User: The target is a putative bacterial pre-16S rRNA nuclease: MRYLGIDFGTKRLGVAISDETGTIAGKYGTIDSKGLKNDLERLKSIIEKEGIQKVVVGYPRNMDGSSGATAQKVEAFVSGLESLVDIPVETWDERLSSISAEKLLIKGDVRRKKRRKVIDQVAAVIILQNYLDYQSLSIR

The starting design is a 68-residue minibinder: QKISYEELEEIIVDEIKNMIAKFLIQLKRFKEQSEDFDEEVRAIIVLLLGKNLENNIKFYLKILEDYQ

Computed backbone of the complex, before any changes:
């Protein structure tokens, strides 16, 4: 089963892809956001081209566990993707990882577009890898 | 009903080894697939992947600590 992982952002989407056995996450690329409809159509094309069987979308929470405006945008994104594709789309709660805080600190210091794309790529890989590892341990 | 501490320790050690192996593979793939893999980009990749690895290792070690 091949998975797609998404680090959602209003300006860019980080995209990760698993191997065909769903064991190890690797980078795929970034999508410069051009609006919800455009972004979802590009993702549908990727899903079809790469034979993706499940999508995992990072779900941001505040450090206190509450949901903010970014989480509402993720919910709309997930709902829209579910309407366009016939594969499962699942959110993955990022608050169990401090990586979201680290990503924000680095993004605040980095102004070059290329480096911000790398940050989004690594974040997507981390989201997907943590999900895949949790799935392998869920019966323990 | 439940596994022994020694059995749990073996499982957790194996999972940590697997996480380290995946981390190294991911670092290598980023290097190979990066058009611009300068020192600053490498530092960002290592920082983010390494912090995630550290957190996951701490999580598994906490499971061992709490089992008894």
């Amino acid at each position: 089963m091949r998975y797609l992982g998404i680090d959602f952002g209003t300006k860019r989407l980080g995209v990760a892809i698993s191997d065909e056995t769903g064991t190890i996450a690797g980078k795929y690329g970034t999508i410069d956001s051009k609006g919800l409809k455009n972004d979802l159509e590009r993702l549908k094309s990727i899903i079809e081209k790469e034979g993706i069987q499940k999508v995992v979308v990072g779900y941001p929470r505040n450090m206190d566990g509450s949901s903010g405006a970014t989480a509402q945008k993720v919910e709309a994104f997930v709902s829209g993707l579910e309407s366009l594709v016939d594969i499962p789309v699942e959110t993955w709660d990022e608050r169990l990882s401090s990586i979201s805080a680290e990503k924000l600190l680095i993004k605040g210091d980095v102004r070059r577009k290329k480096r911000r794309k790398v940050i989004d790529q690594v974040a997507a890989v981390i989201i997907l890898q943590n999900y895949l590892d949790y799935q392998s341990l869920s019966i323990r | 009903q439940k596994i022994s501490y020694e059995e749990l320790e073996e499982i957790i050690v194996d999972e940590i080894k697997n996480m380290i192996a995946k981390f190294l593979i991911q670092l290598k793939r980023f290097k190979e697939q990066s058009e611009d893999f300068d020192e600053e980009v490498r530092a960002i990749i290592v920082l983010l992947l390494g912090k995630n690895l550290e957190n996951n290792i701490k999580f598994y070690l906490k499971i061992l600590e709490d089992y008894q």

How does it sit?

Reply: All structures and outcomes here are computed, with no affinity measured. Two binder helices meet the target. The first lays Phe30 against target Val122 and Val125, while its Gln26 makes hydrogen bonds. The second brings Val41, Ile44, Ile45, Leu48 and Leu49 to a largely hydrophobic helical surface. Salt bridges flank this patch.

User: If the first step puts glutamate in place of binder Val41 and leucine in place of Ile44, should we expect improvement?

Reply: No, expect a large decline, with no reliable pose. Val41 rests on target Val118, and Ile44 on target Ile106 and Arg115. Charge may suit that surface poorly, but this step cannot separate the mutations.

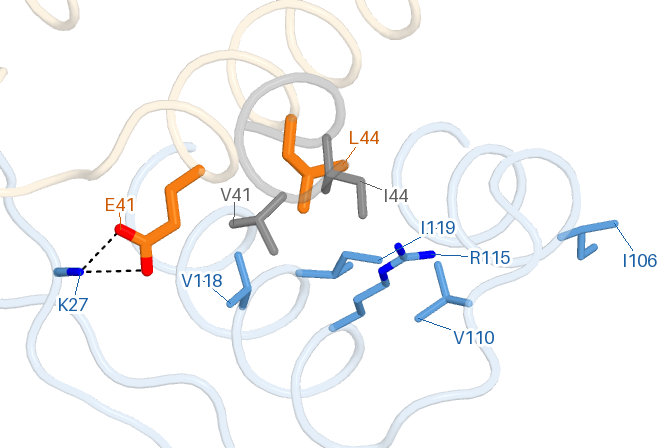
Glutamate in place of Val41 and leucine in place of Ile44 near target Ile106, Arg115 and Val118, with old side chains gray, new ones orange and target residues blue. Here and below, any dashes link polar atoms that lie close in one sampled model; some don't hold up in repeat predictions, and the text doesn't count them.

User: Is the variant with aspartate in place of Glu15 a stronger binder?

Reply: No, it is predicted to be far weaker, and its placement is uncertain. Glu15 forms a salt bridge with target Arg140, which the shorter aspartate may not reach.

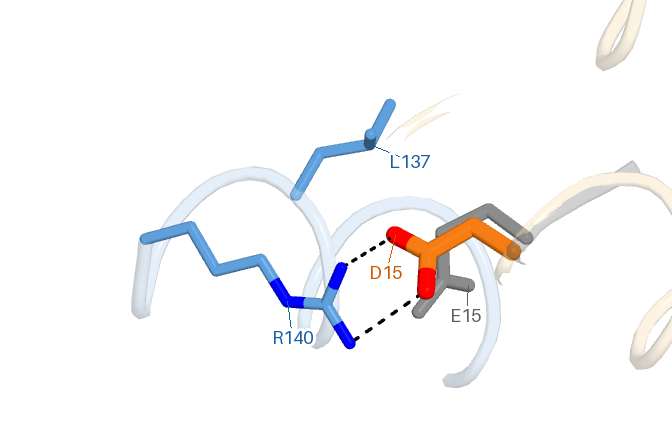
Aspartate in place of Glu15, with target Leu137 and Arg140.

User: How does phenylalanine in place of Leu49 alter the interaction?

Reply: The predicted interaction is greatly diminished, leaving no convincing pose. Leu49 fits against target Val122 and Ile126, where a rigid ring is probably too bulky.

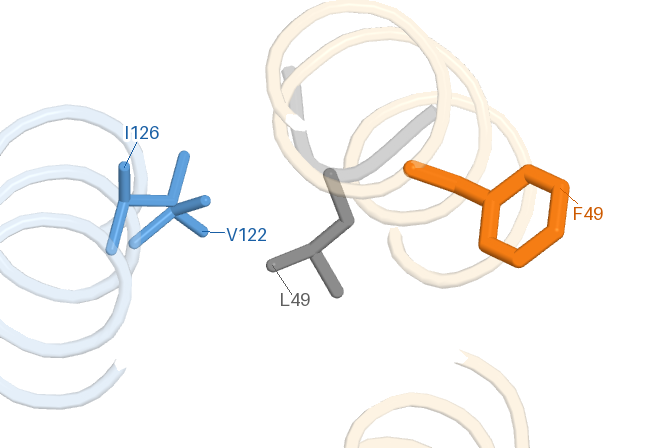
Phenylalanine in place of Leu49, overlaid on the earlier pose beside target Val122 and Ile126.

User: Does leucine in place of Ile44, alone, reduce affinity?

Reply: No, predicted affinity seems steady. Leucine keeps target Ile106 and trades Arg115 for Ile119, preserving hydrophobic contact. This points to Glu41, or the combination, as the first step's problem. The starting design remains the best design so far.

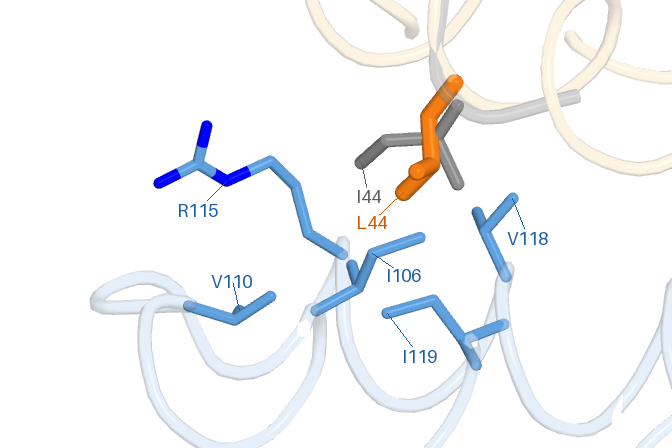
Leucine in place of Ile44, with target Ile106, Arg115 and Ile119.

User: Should we expect improvement from tyrosine in place of Asp36?

Reply: No, expect a steep decline, without a dependable pose. Asp36, in the binder's loop, pairs with target Lys114, and neutral tyrosine cannot supply that salt bridge.

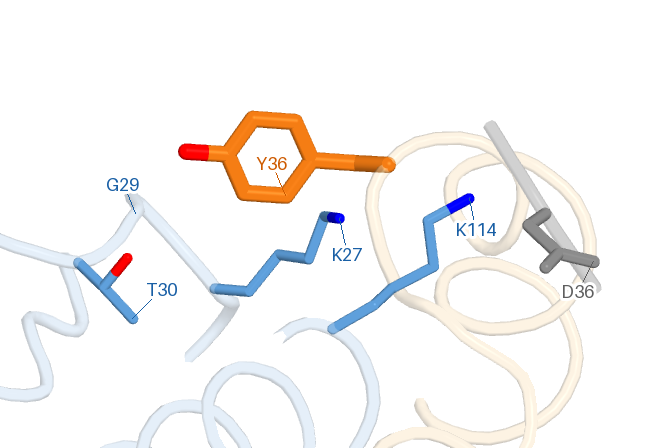
Tyrosine in place of Asp36, overlaid on the earlier pose near target Lys27 and Lys114.

User: Is binding stronger with arginine in place of Glu40 and glutamate in place of Leu48?

Reply: No, it is predicted to be much weaker, with the pose unresolved. Glu40 pairs with target Arg115, which arginine would likely repel. Leu48 nestles among target Ile99, Ile106, Ile119 and Val122, an oily setting for a charge. Either mutation could be responsible.

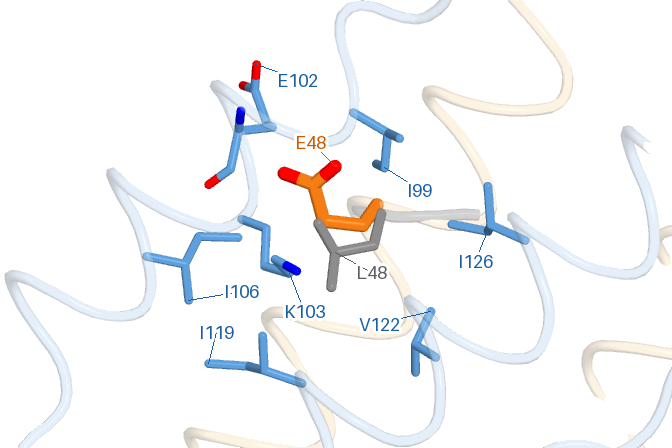
Glutamate in place of Leu48, overlaid on the earlier pose among target Ile99, Ile106, Ile119 and Val122.

User: What do serine in place of Gln26 and leucine in place of Asp38 do to the interaction?

Reply: It is sharply diminished in the prediction, and no trustworthy pose emerges. Gln26 hydrogen-bonds to target Gln129 and the Ala25 backbone, a span serine may be too short for. Asp38 only grazes target Arg115, but leucine removes a charge near it. Their effects cannot be separated.

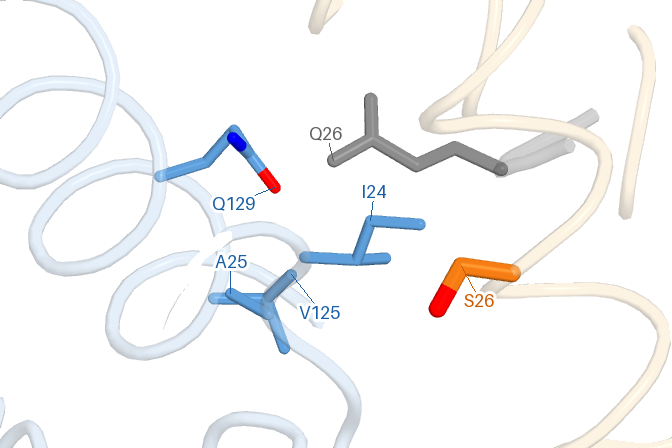
Serine in place of Gln26, with target Ile24, Ala25, Val125 and Gln129.

User: Does glutamine in place of Arg29 reduce affinity?

Reply: No, predicted affinity increases. Arg29 only brushes target Ile24, whereas glutamine lies against target Gly26 and Lys27 and hydrogen-bonds to the Lys27 backbone. A neutral amide seems to suit this strand, perhaps also by removing positive charge near the lysine. This becomes the best design so far.

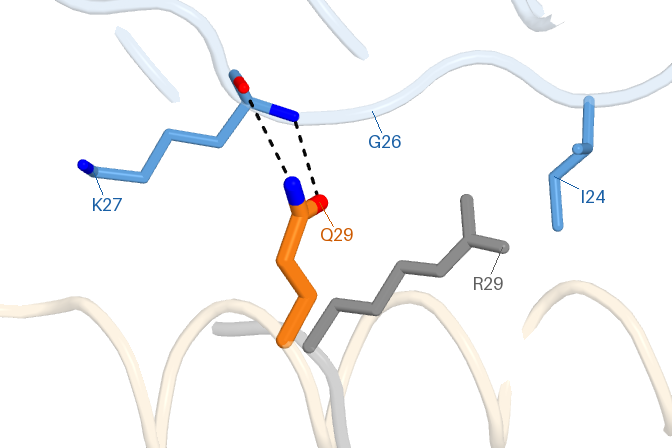
Glutamine in place of Arg29, with target Ile24, Gly26 and Lys27.

User: If we now introduce valine in place of Leu48, should the binder improve?

Reply: No, expect a large drop, with no reliable placement. Valine stays hydrophobic, but probably cannot fill the space leucine occupies against target Ile119, Val122 and their neighbours.

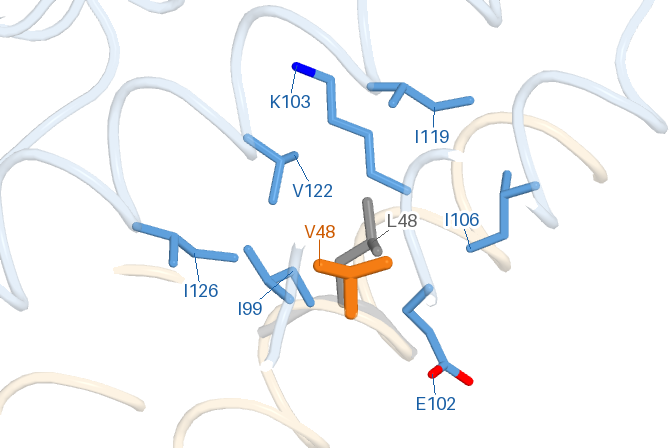
Valine in place of Leu48, overlaid on the earlier pose among target Ile99, Ile106, Ile119 and Val122.

User: With Gln29 present, does aspartate in place of Glu15 make a stronger binder?

Reply: No, it is again predicted to be far weaker. The bridge to target Arg140 disappears, and aspartate merely skims target Leu137, consistent with insufficient reach. Binder Glu40 and Ile44 also lose their packing against target Arg115.

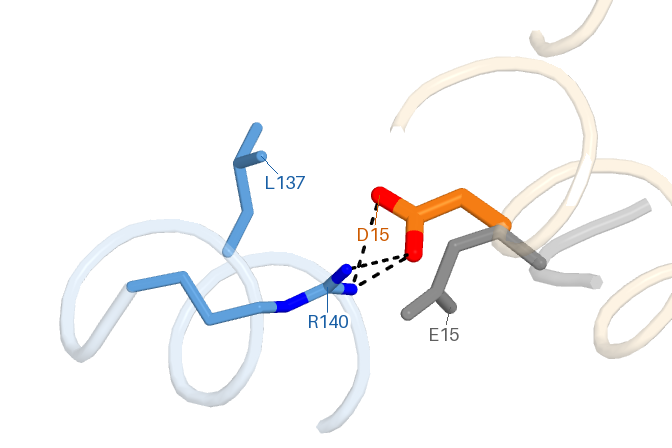
Aspartate in place of Glu15, beside target Leu137 and Arg140.

User: How does asparagine in place of Phe30 alter the interaction?

Reply: The modelled interaction is greatly diminished, and the pose becomes uncertain. The ring covers target Lys27, Gln121, Val122 and Val125, a surface that small, polar asparagine probably leaves poorly filled.

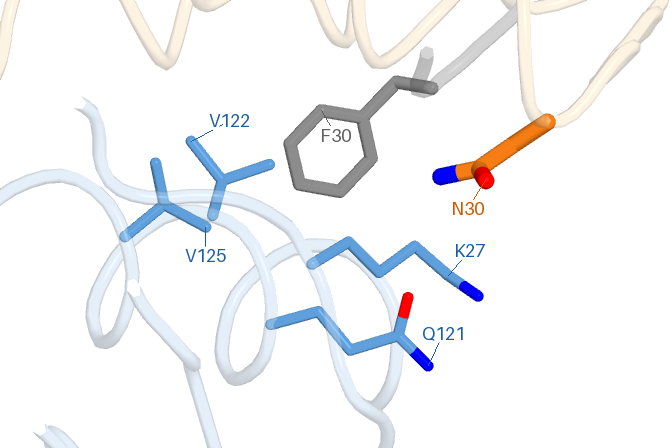
Asparagine in place of Phe30, overlaid on the earlier pose with target Lys27, Gln121, Val122 and Val125.

User: Does phenylalanine in place of Leu47 reduce affinity?

Reply: No, computed affinity holds about steady. The ring keeps leucine's contact with target Ile106 and adds Glu102, suggesting room for bulk but little reward. The best design so far keeps Leu47.

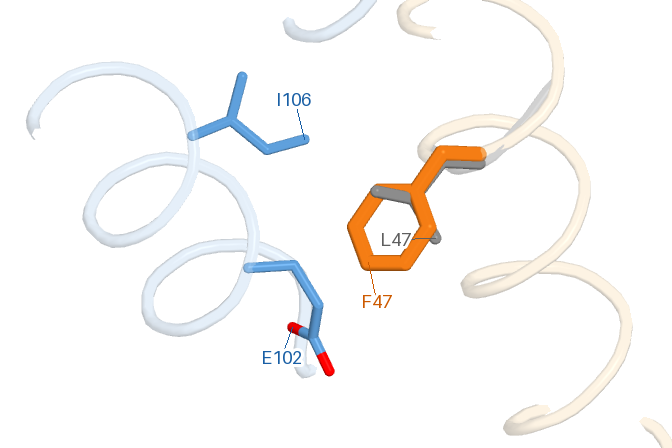
Phenylalanine in place of Leu47, with target Glu102 and Ile106.

User: Should we expect improvement from histidine in place of Gln26 and glutamate in place of Val41?

Reply: No, expect a decline. Histidine keeps the hydrogen bonds to target Ala25 and Gln129. Glu41 still touches target Val118 and gains a salt bridge to target Lys114, while binder Asp36 stops packing against that lysine. These contacts do not clearly explain the loss or single out either mutation.

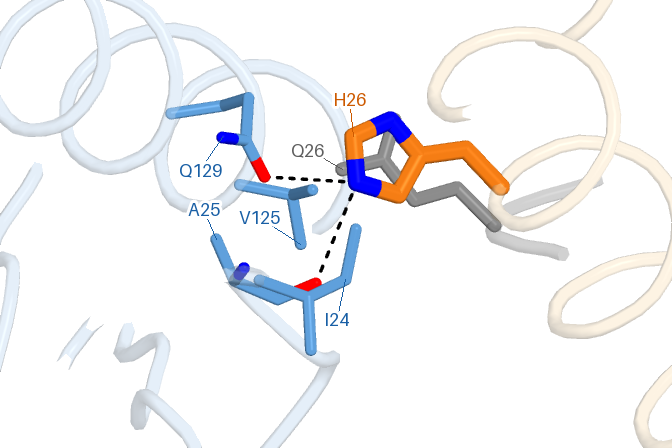
Histidine in place of Gln26, with target Ile24, Ala25, Val125 and Gln129.

User: Is the variant with asparagine in place of Glu40 stronger?

Reply: No, it is predicted to be much weaker. The salt bridge to target Arg115 goes, and asparagine finds no lasting contact. Packing also drops out between binder Asp36 and target Lys114, and between binder Ile44 and target Arg115. Glutamate's charge and length probably help secure this region.

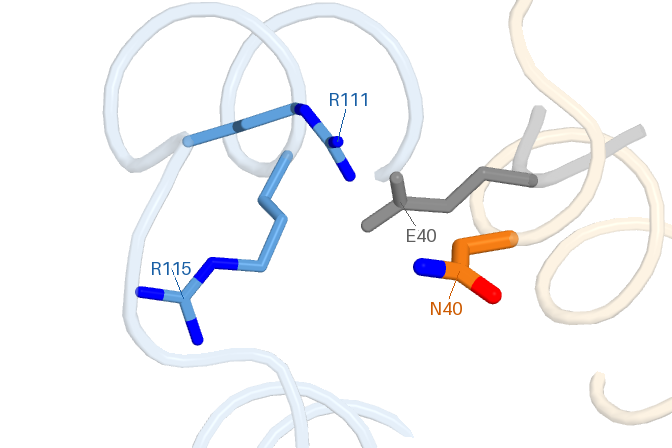
Asparagine in place of Glu40, with target Arg111 and Arg115.

User: How do aspartate in place of Asn55 and arginine in place of Tyr60 alter the interaction?

Reply: The predicted interaction is enhanced. Yet Asp55 has no stable target contact, where Asn55 hydrogen-bonds to target Ser98, and Arg60 hardly reaches target Leu137, which Tyr60 rests against. The contacts do not explain the gain, and neither mutation can be credited alone. Both join Gln29 in the best design so far.

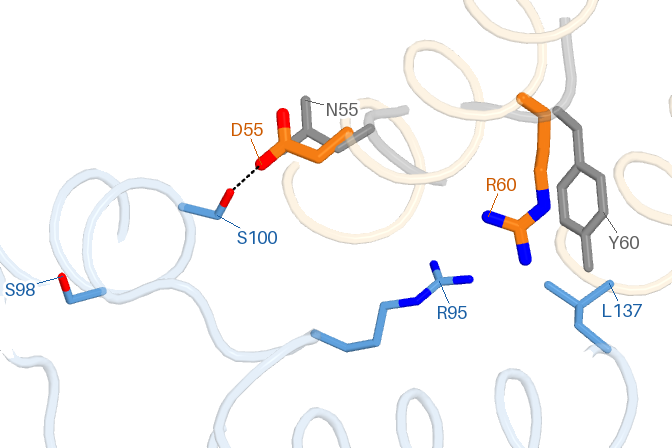
Aspartate in place of Asn55 and arginine in place of Tyr60, with target Arg95, Ser98, Ser100 and Leu137.

User: Does glutamate in place of Val41, alone, reduce affinity?

Reply: Yes, predicted affinity decreases. Glutamate keeps valine's contacts with target Arg115 and Val118 and bridges to target Lys114, but binder Asp36 loses its own bridge to that lysine. The likely result is an exchange of partners, at the cost of putting charge beside a hydrophobic residue.

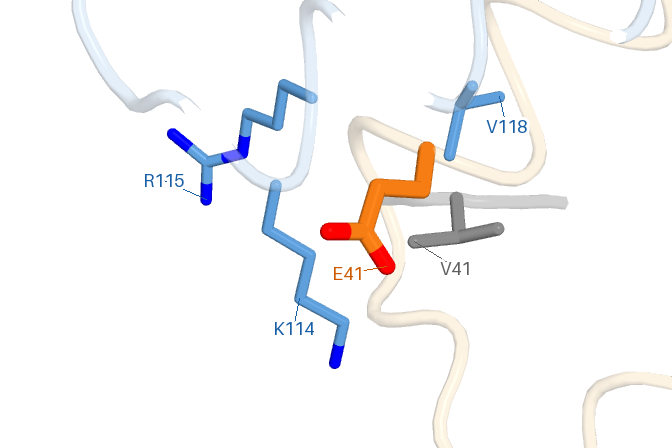
Glutamate in place of Val41, with target Lys114, Arg115 and Val118.

User: Should we expect improvement from histidine in place of Gln26, alone?

Reply: No, expect a large decline, with no dependable pose. The ring may fit between target Ala25 and Gln129 less readily than flexible glutamine. Still, histidine keeps those hydrogen bonds alongside Glu41 in the earlier design, where the predicted loss is smaller, so its cost seems to depend on context.

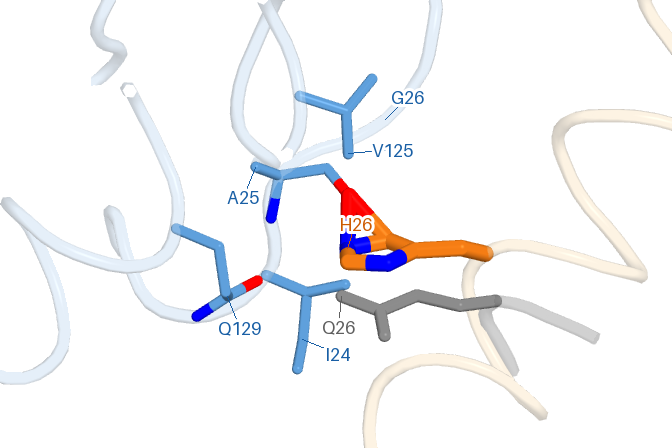
Histidine in place of Gln26, with target Ile24, Ala25, Gly26, Val125 and Gln129.

User: Which design is best overall, and what does this target want?

Reply: The best carries Gln29, Asp55 and Arg60. It is predicted to bind better than the start, with a confidently modelled interface.

Its sequence is: QKISYEELEEIIVDEIKNMIAKFLIQLKQFKEQSEDFDEEVRAIIVLLLGKNLEDNIKFRLKILEDYQ

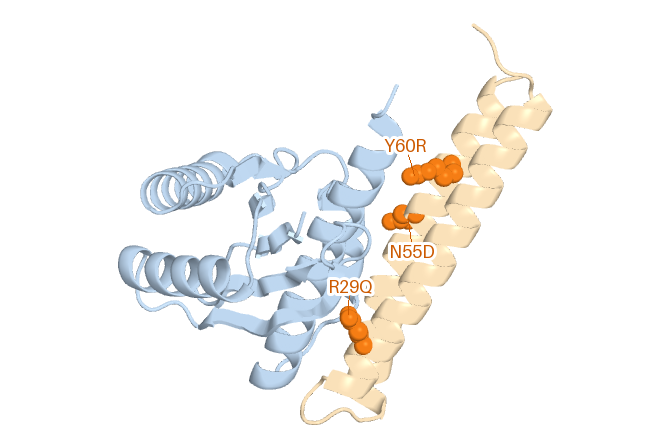
The final complex, with the target pale blue, the binder pale orange and side chains that differ from the start as orange spheres.

The predictions favor a closely fitted hydrophobic core against target Val118, Ile119, Val122, Val125 and Ile126: an aromatic ring at binder position 30, valine at 41, and leucines at 48 and 49. Positions 44 and 47 tolerate the hydrophobic swaps tried. Binder Ile45 also sits in the core, and Asn52 and Asn56 hydrogen-bond to target Asn130, though these three are untested.

Around that core, the predictions favor glutamines at binder positions 26 and 29 along the target's strand, and acidic Asp36 and Glu40 facing target Lys114 and Arg115. They prefer glutamate to aspartate at 15, although its bridge to target Arg140 is absent from the final interface, and they favor Asp55 with Arg60 only as a pair. They argue against charge in the core, smaller side chains at 30 or 48, rings at 26 or 49, and removing the negative charge at 36 or 40.